# Reading the interface of a minibinder against a Streptomyces lipoprotein

The target, a lipoprotein from Streptomyces: MDGLDRTRGVRLRRSAVAALALSGMLAGCGLGEPKQTYEQAYEAMRPDAMAAMKEAWPGVEMEKDSRGTEECGGLDISADKDASKLSAHVTYRGNTRPGDERSLAELARAAGKRLMERGWRSGVEGRIPDEEGLKFSVKSSSRVRLQMEKPGVHGWVVVLVHADEPNDYGVSMSVSTKCLRNPAWGKGEEG

The starting binder, 88 residues long: MSLRQRERDARLARLQRAIYRYQPRLTDTQVDFLEELVERLVAGESEADARAFVAEYDRKHNTPDGPGAGLLRRIIKELFEEARRFRR

Structure prediction before any mutation:
Amino acid sequence: MDGLDRTRGVRLRRSAVAALALSGMLAGCGLGEPKQTYEQAYEAMRPDAMAAMKEAWPGVEMEKDSRGTEECGGLDISADKDASKLSAHVTYRGNTRPGDERSLAELARAAGKRLMERGWRSGVEGRIPDEEGLKFSVKSSSRVRLQMEKPGVHGWVVVLVHADEPNDYGVSMSVSTKCLRNPAWGKGEEG
Amino acid sequence: MSLRQRERDARLARLQRAIYRYQPRLTDTQVDFLEELVERLVAGESEADARAFVAEYDRKHNTPDGPGAGLLRRIIKELFEEARRFRR
């Protein structure tokens, strides 16, 4: 009856285990099924774009320059389009106010950072040096461009010098959904 | 400068304007691809060969789910329409 009170395991408990696994909240349903419609993605991305423009370029009157939808279905234009999907887009455009002394790159970064705060990230392309997680796909003395993305959507921030107005910079925000489900069409194959 | 060079430059500029109208919504890779397609069309490549080039790009880049796929499809259609106008 000896040895049973050897206290050898006494000193090691770091107790602990408070670490809890986050519950895998698997909300996913329908693996491989496109749940998001192009309209849902459009309505989700548009507030992000508007907030980013408003916060990055305060006082700039941004006007809707273009809006529409695009057909989907690969690049063989003589063959099948995929009528079960659409892509929606909008572009906003404006000019900086007198007294805004930011460079082209600073103006673009201001909008890109606001998009990042809303879950966007720089696109995967670009060998241009990164600063703060942003990649310029174009960076010249007269034009800069950021390429941004978020699940289901893409965005582009462009800042440029106008040929006719070198003291005012043009700013633009373009956002577009991927080719996503069009519920008005998906009743059958047909095209 | 010769008349042929001026005609080629005018065709190139016309096709390039079709790309650049939409450039804010294209990736850099897509712009590079479209510029190469324009060079082929201006050089007189047949529509069949140019479509094969497009099909190869489509296959390599898995474009149906990529950024701007619908826009890219539309631009390619416009480029072929412009190229047909050069070919009497």
């Amino acid at each position: 009856m000896d040895g049973l009170d050897r206290t050898r395991g006494v000193r090691l408990r770091r107790s602990a285990v408070a670490a809890l696994a986050l519950s895998g909240m698997l909300a996913g349903c329908g693996l491989g099924e496109p749940k998001q419609t192009y309209e849902q993605a459009y309505e989700a991305m548009r507030p992000d774009a508007m907030a980013a423009m408003k916060e990055a370029w305060p006082g700039v009157e941004m006007e809707k320059d273009s809006r529409g939808t695009e057909e989907c279905g690969g690049l063989d234009i003589s063959a099948d389009k995929d009528a079960s999907k659409l892509s929606a887009h909008v572009t906003y455009r404006g000019n900086t106010r007198p007294g805004d002394e930011r460079s082209l790159a600073e103006l673009a970064r201001a909008a890109g950072k606001r998009l990042m705060e809303r879950g966007w990230r720089s696109g995967v392309e670009g060998r241009i040096p990164d600063e703060e997680g942003l990649k310029f796909s174009v960076k010249s003395s007269s034009r800069v461009r950021l390429q941004m993305e978020k699940p289901g959507v893409h965005g582009w921030v462009v800042v440029l010098v106008h040929a006719d107005e070198p003291n005012d910079y043009g700013v633009s925000m373009s956002v577009s959904t991927k080719c996503l489900r069009n519920p008005a069409w998906g009743k059958g194959e047909e095209g | 400068m010769s008349l042929r060079q001026r005609e080629r430059d005018a065709r190139l500029a016309r096709l390039q304007r079709a790309i650049y109208r939409y450039q804010p919504r294209l990736t850099d890779t897509q712009v590079d691809f479209l510029e190469e397609l324009v060079e082929r069309l201006v050089a007189g490549e047949s529509e069949a060969d140019a479509r094969a080039f497009v099909a190869e790009y489509d296959r390599k880049h898995n474009t149906p789910d990529g950024p701007g796929a619908g826009l890219l499809r539309r631009i390619i259609k416009e480029l072929f329409e412009e190229a047909r106008r050069f070919r009497r």

The site has two parts. A target loop presents hydrophobic L75 and I77, acidic D76 and accessible backbone around G73 and G74, and binder helices 3 and 4 lie against it. Nearby, target strands carrying E70, H89, R145 and W156 meet the binder segment from Q23 to D28.

All structures and outcomes described here are predicted by a model, and none is measured. Each mutant is made from, and compared with, the running best, which is initially the starting binder.

## 1. R to Q at position 73

This substitution in helix 4 is disfavored by the calculation. Binder R73 hydrogen-bonds to the backbone of target G74, D76 and A79 and rests against target K81. Glutamine keeps only the D76 bond and touches target I77. Arginine's long reach and branched set of donors probably suit this loop better.

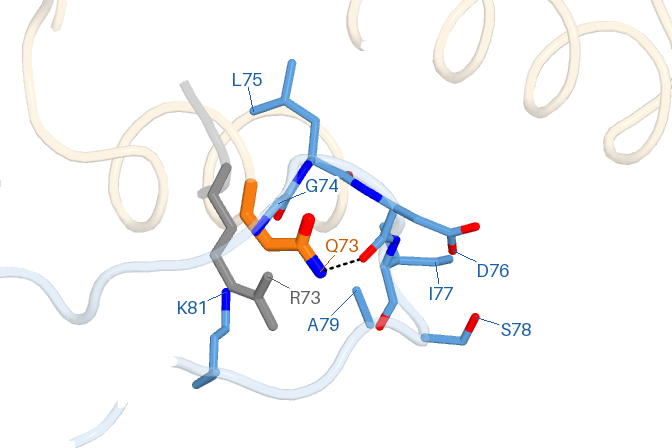
R to Q at position 73 beside target G74 to A79 and K81, with the old side chain gray, the new one orange and target residues blue. These views use one predicted model apiece and draw its polar contacts as dashes; the text counts only contacts that most of the models share.

## 2. R to E at position 73

Predicted binding is greatly reduced, and the mutant cannot be placed reliably on the target. Glutamate cannot donate the hydrogen bonds that arginine makes, and its negative charge may be repelled by target E71 and D76.

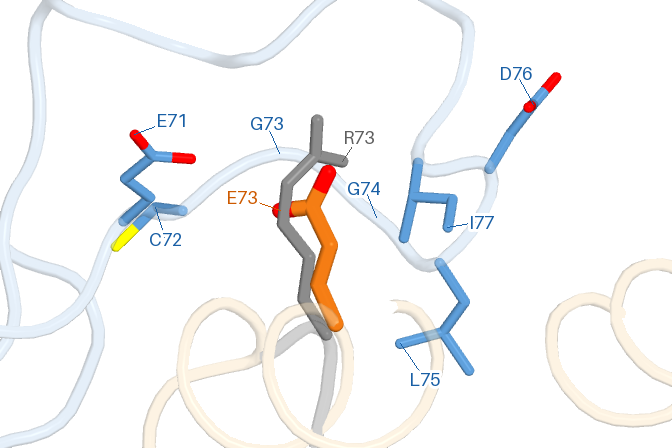
R to E at position 73, overlaid on the earlier pose, with target E71 to I77.

## 3. Q to E at position 23

Predicted binding is essentially unchanged, so the running best keeps glutamine. Both residues hydrogen-bond through their backbone to target R145. Glutamate adds a salt bridge to target R143, perhaps offset by the cost of stripping water from the charges.

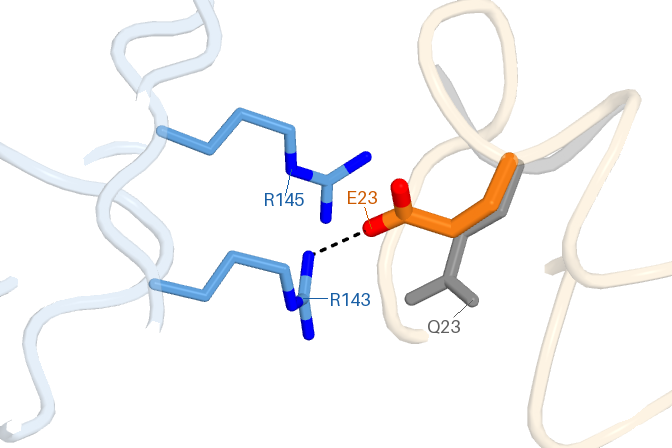
Q to E at position 23, with target R143 and R145.

## 4. P to K at position 24, R to P at position 51, R to G at position 74

The calculation strongly disfavors this mutant and finds no dependable binding arrangement. In the running best, P24 only grazes the target strands, while R51 and R74 form salt bridges with target D76 and E70, respectively. Proline and glycine remove those charges and tend to destabilize helices, but no single substitution can be blamed.

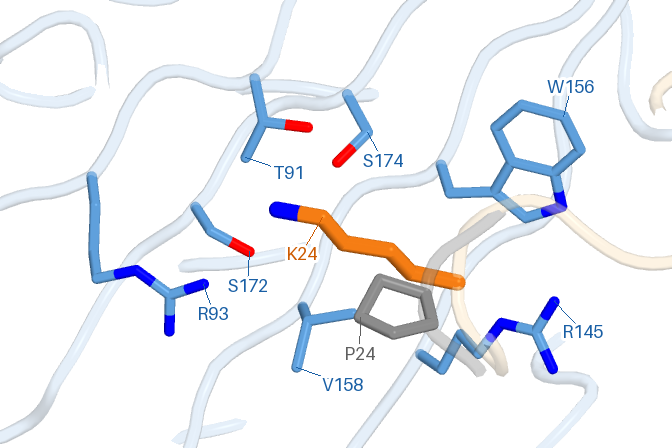
P to K at position 24, overlaid on the earlier pose, near target R145, W156, V158 and S174.

## 5. R to V at position 73

Valine is inferior by the score. It lies against target L75 but offers none of arginine's hydrogen bonds to the loop backbone. Together with glutamine and glutamate, it suggests that this position needs a long, positively charged donor.

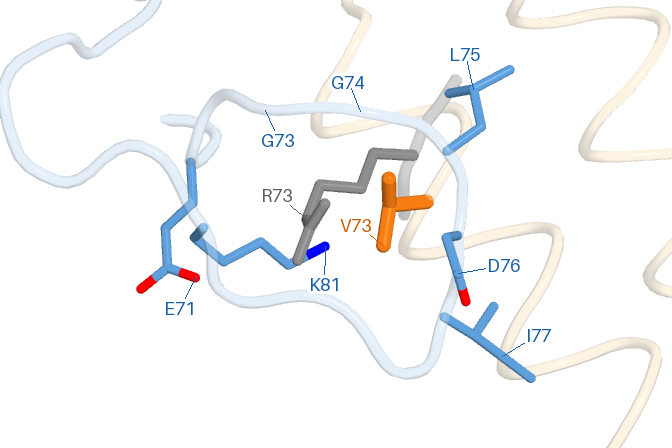
R to V at position 73, with target E71, G73 to I77 and K81.

## 6. R to Q at position 51, D to Y at position 58, L to Y at position 71

Together these substitutions reduce predicted binding. Binder Q51 loses arginine's contacts with target D76 and I77. Binder Y58 still touches target L75 but lacks aspartate's bond to its backbone, and binder Y71 only brushes target E70, where leucine packs. The binder also shifts, further obscuring each substitution's share.

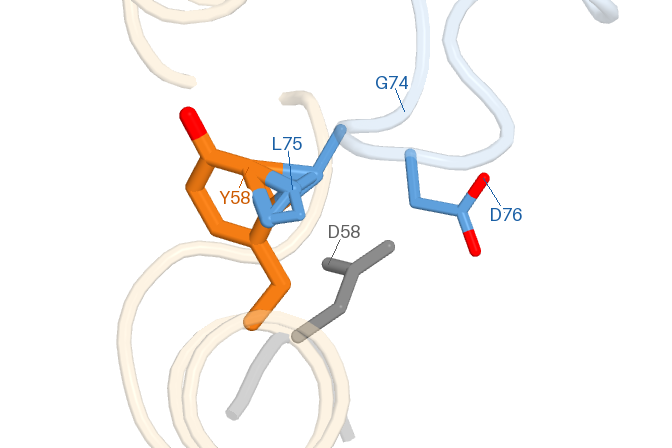
D to Y at position 58, with target G74, L75 and D76.

## 7. R to V at position 25

This loop substitution is disfavored by the calculation. Binder R25 forms a salt bridge with target E70, hydrogen-bonds to target H89, and lies against both H89 and W156. Valine retains only the W156 contact, suggesting that the polar interactions matter.

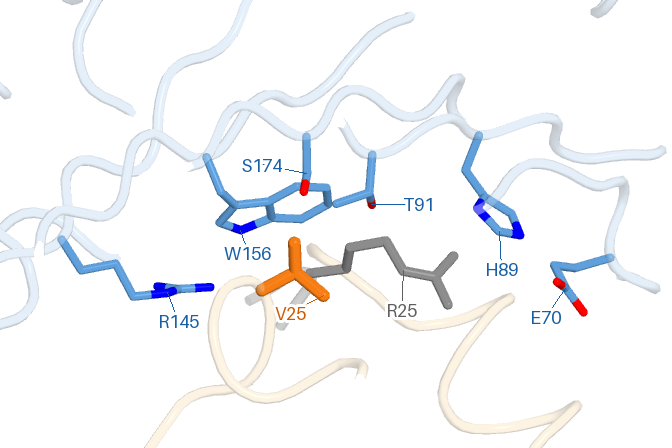
R to V at position 25, near target E70, H89 and W156.

## 8. L to A at position 26

Alanine is far inferior by the score, and the binder's placement becomes uncertain. Binder L26 bonds to target R145 through its backbone, which alanine also has, so the contact does not explain the result. The leucine side chain may hold the binder loop in shape.

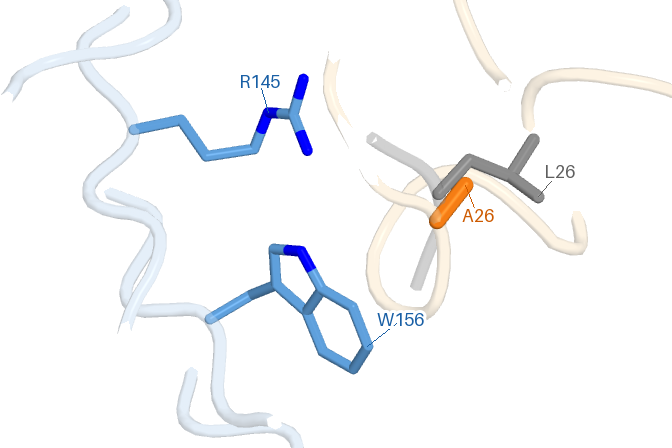
L to A at position 26, with target R145 and W156.

## 9. V to D at position 54

Predicted binding is sharply reduced, with no trustworthy model of the complex. Binder V54, in helix 3, sits against target L75. Aspartate would press a charge against that hydrophobic side chain, probably giving up water for little in return.

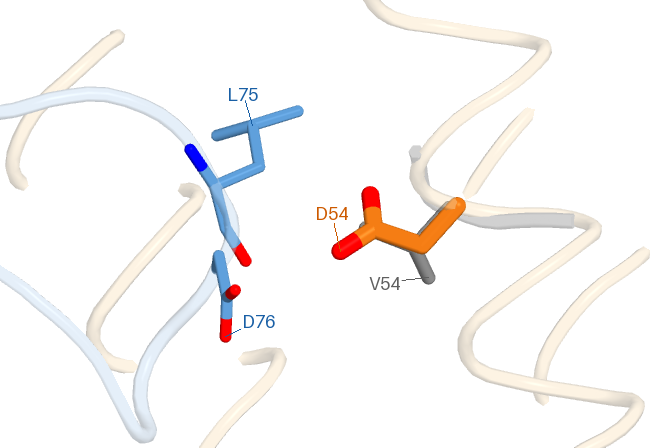
V to D at position 54, overlaid on the earlier pose, with target L75 and D76.

## 10. D to N at position 28

The calculation is about indifferent, and aspartate stays. Binder D28 touches target S137 and forms a salt bridge with target R145. Asparagine instead hydrogen-bonds to the S137 backbone and, through its own backbone, to target E125. The exchange appears roughly even.

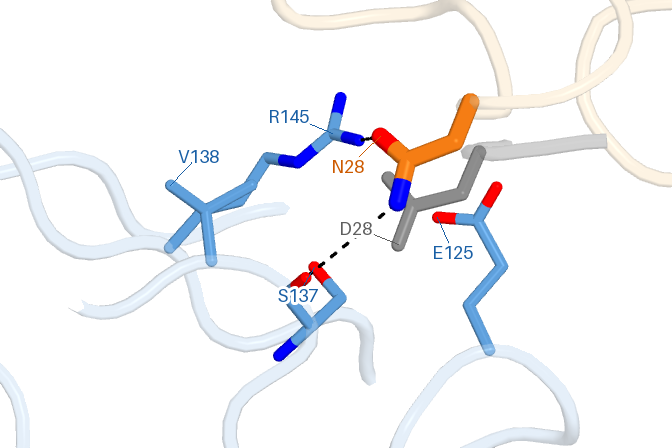
D to N at position 28, with target E125, S137, V138 and R145.

## 11. D to M at position 58

Methionine is inferior by the score, and its contacts cannot be assigned with confidence. Binder D58 both touches target L75 and hydrogen-bonds to its backbone. Methionine might supply the packing but is a poor acceptor, which may explain the loss.

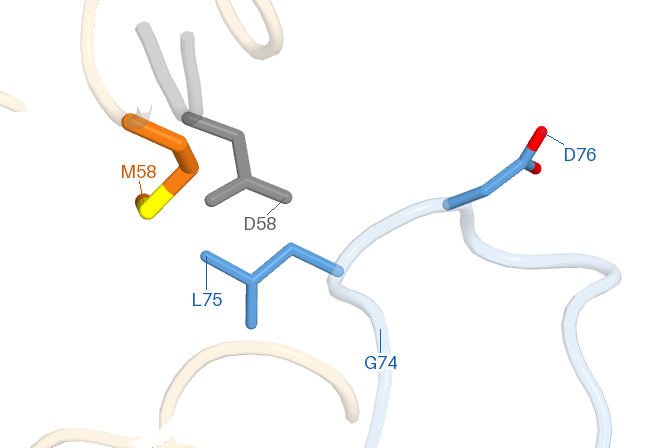
D to M at position 58, with target G74, L75 and D76.

## 12. A to Q at position 69

Predicted binding is improved, and this mutant becomes the running best. Binder A69 hardly reaches target L75 and C179, whereas glutamine packs against L75 and hydrogen-bonds to the backbone of target G73. Binder E47 also meets target I77. These gains apparently outweigh the loss of bonds from binder D58 and R73 to the backbone of target L75 and D76, respectively.

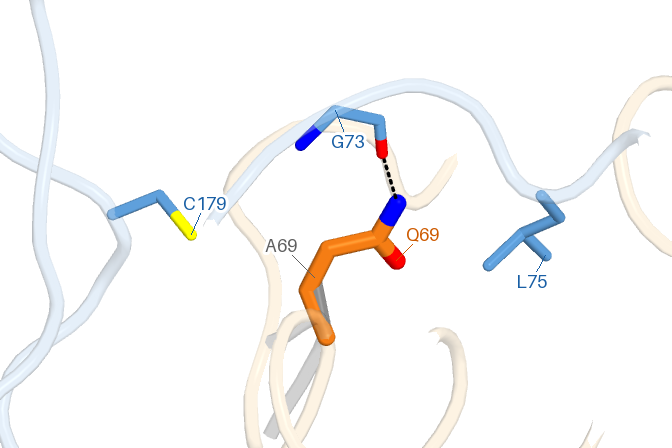
A to Q at position 69, with target G73, L75 and C179.

## 13. R to E at position 25

Against the running best, now carrying Q69, this charge reversal is disfavored by the calculation. Glutamate still touches target H89 and finds hydrogen bonds to target S66 and T91, but loses arginine's bond to H89 and its salt bridge with target E70. As with valine, other contacts seem unable to replace these.

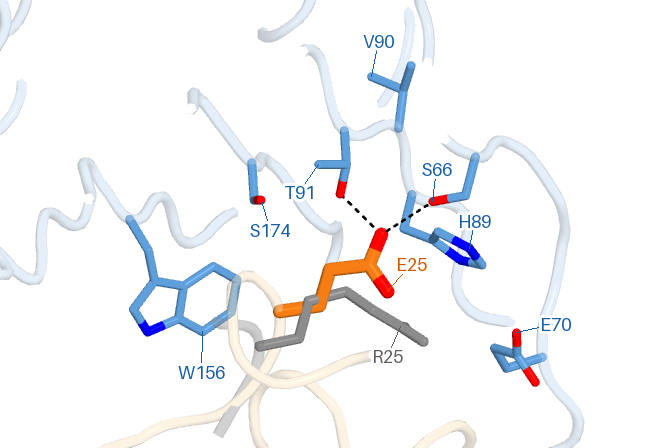
R to E at position 25, near target S66, E70, H89 and T91.

## 14. R to T at position 25, R to P at position 51, G to S at position 70

This mutant is far inferior by the score. Binder T25 contacts target R145 and W156 but loses E70 and H89, while binder P51 loses arginine's hold on target D76, I77 and S78. Binder S70 hydrogen-bonds to target S87, where glycine makes only glancing contacts elsewhere, and the whole binder shifts. Proline may distort helix 3, although its effect is not isolated.

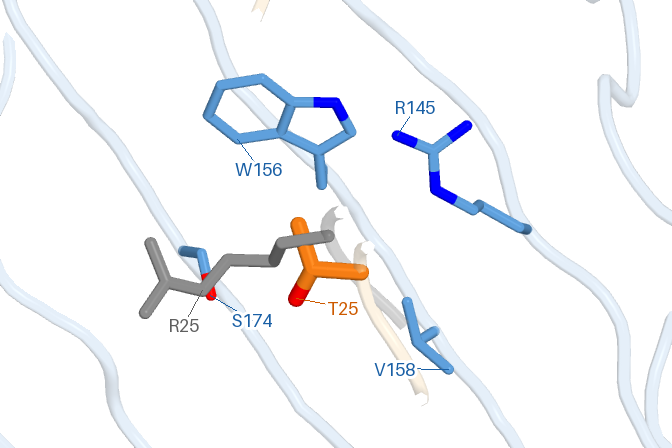
R to T at position 25, with the old binder overlaid on the new pose, near target R145, W156, V158 and S174.

## 15. D to E at position 58

The calculation favors glutamate, so E58 joins Q69 in the running best. With Q69 present, binder D58 only packs against target L75. Glutamate keeps that contact and restores the hydrogen bond to the L75 backbone, plausibly because it is a methylene longer. Binder Q69 gives up its own packing against L75.

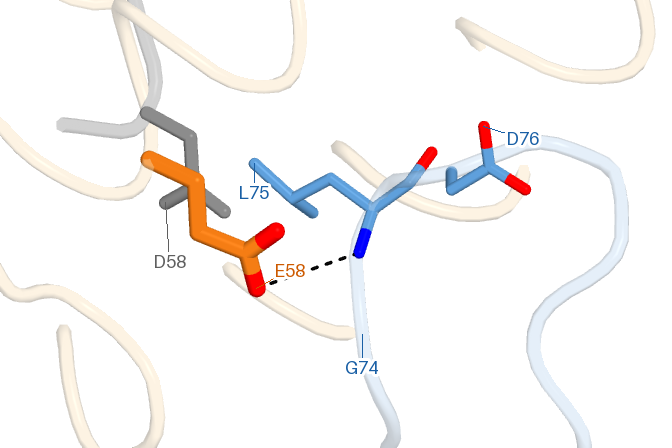
D to E at position 58, with target G74, L75 and D76.

## 16. R to V at position 84

Predicted binding is reduced. Binder R84 only skims target I77 and valine makes no lasting contact, so direct interactions explain little. Valine's weaker preference for helices, or the accompanying loss of contact between binder E47 and target I77, may contribute.

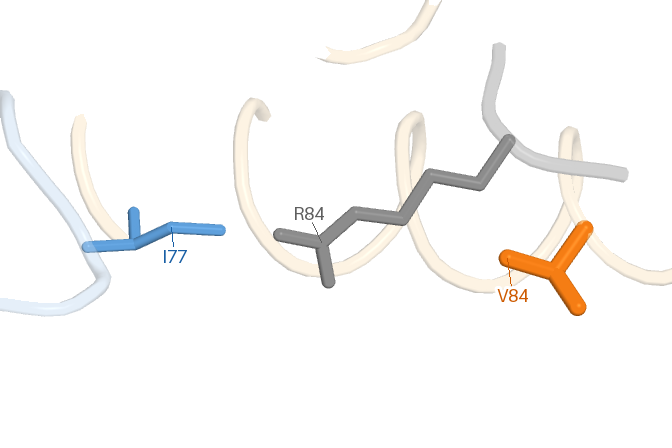
R to V at position 84, with target I77.

## 17. F to Y at position 80

Tyrosine is disfavored by the calculation. Either ring rests on target I77, but in the mutant, binder E47 and R51 no longer pack there, and R51 loses its hydrogen bond to target S78. The added hydroxyl may disturb this cluster.

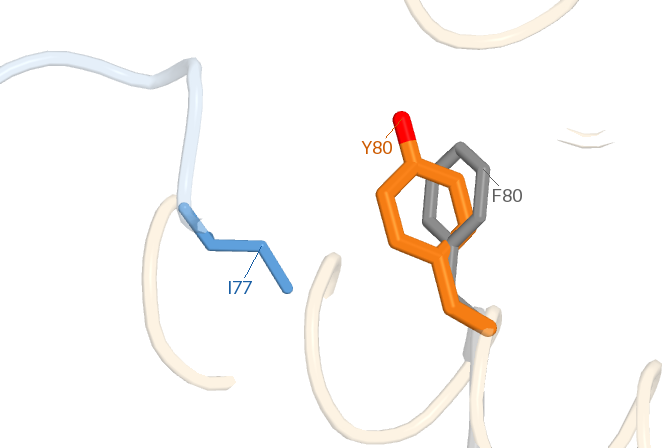
F to Y at position 80, with the old binder overlaid on the new pose, beside target I77.

## 18. Q to E at position 23, P to V at position 24, L to A at position 71

This mutant is superior by the score, and all three substitutions enter the running best. Binder E23 adds a salt bridge to target R143 and keeps its backbone bond to target R145. Binder V24 gains a backbone hydrogen bond to target S174, possibly using the amide hydrogen that proline lacks. Binder A71, like the leucine it replaces, scarcely meets target E70, while binder R74 gains packing there and a bond to the backbone of target T69. Credit cannot be divided, and E23 alone makes no clear difference in the starting binder.

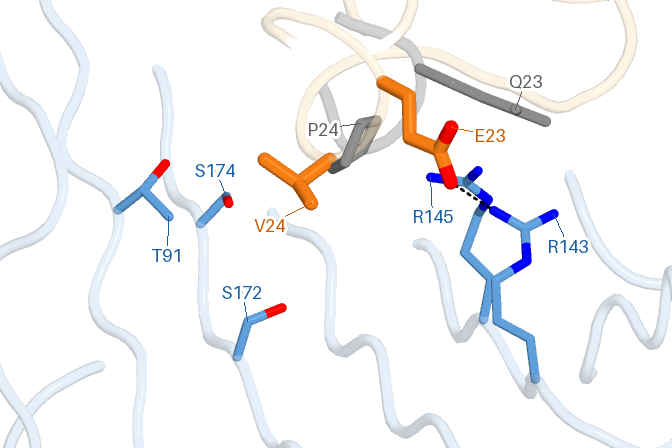
P to V at position 24 and Q to E at position 23, with target T91, R143, R145, S172 and S174.

## What the target wants from a binder

The overall best design carries E23, V24, E58, Q69 and A71, and its predicted binding is greatly improved over the start, with a confidently modelled interface.

Its sequence: MSLRQRERDARLARLQRAIYRYEVRLTDTQVDFLEELVERLVAGESEADARAFVAEYERKHNTPDGPGQGALRRIIKELFEEARRFRR

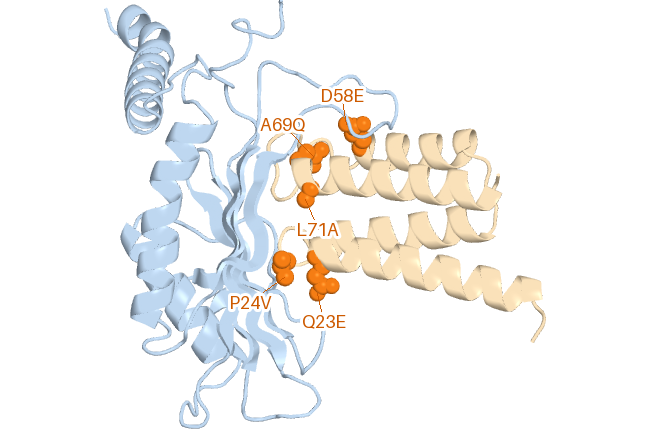
The whole final complex, with the target pale blue, the binder pale orange and side chains that differ from the start as orange spheres.

At the target loop, the predictions favor hydrophobic packing ringed by polar contacts. Binder V54, Y57, L72 and I76 surround target L75, and binder F80 covers target I77. Long polar side chains suit the rim: binder R73 and E58 bond to the loop backbone, and binder R51 pairs with target D76. Glutamine is favored over alanine at position 69, although its early contacts do not persist in the final model.

Along the target strands, the predictions favor backbone hydrogen bonds from binder positions 23, 24 and 26, with leucine kept at 26, and binder R25 and R74 paired with target E70. Binder position 23 accepts glutamine or glutamate, and position 28 aspartate or asparagine.

They disfavor glutamine at binder position 73, valine or glutamate at 25 or 73, alanine at 26, aspartate at 54, methionine at 58, tyrosine at 80 and valine at 84. Introducing proline or glycine into the contacting helices also looks risky, though that evidence comes only from combined substitutions.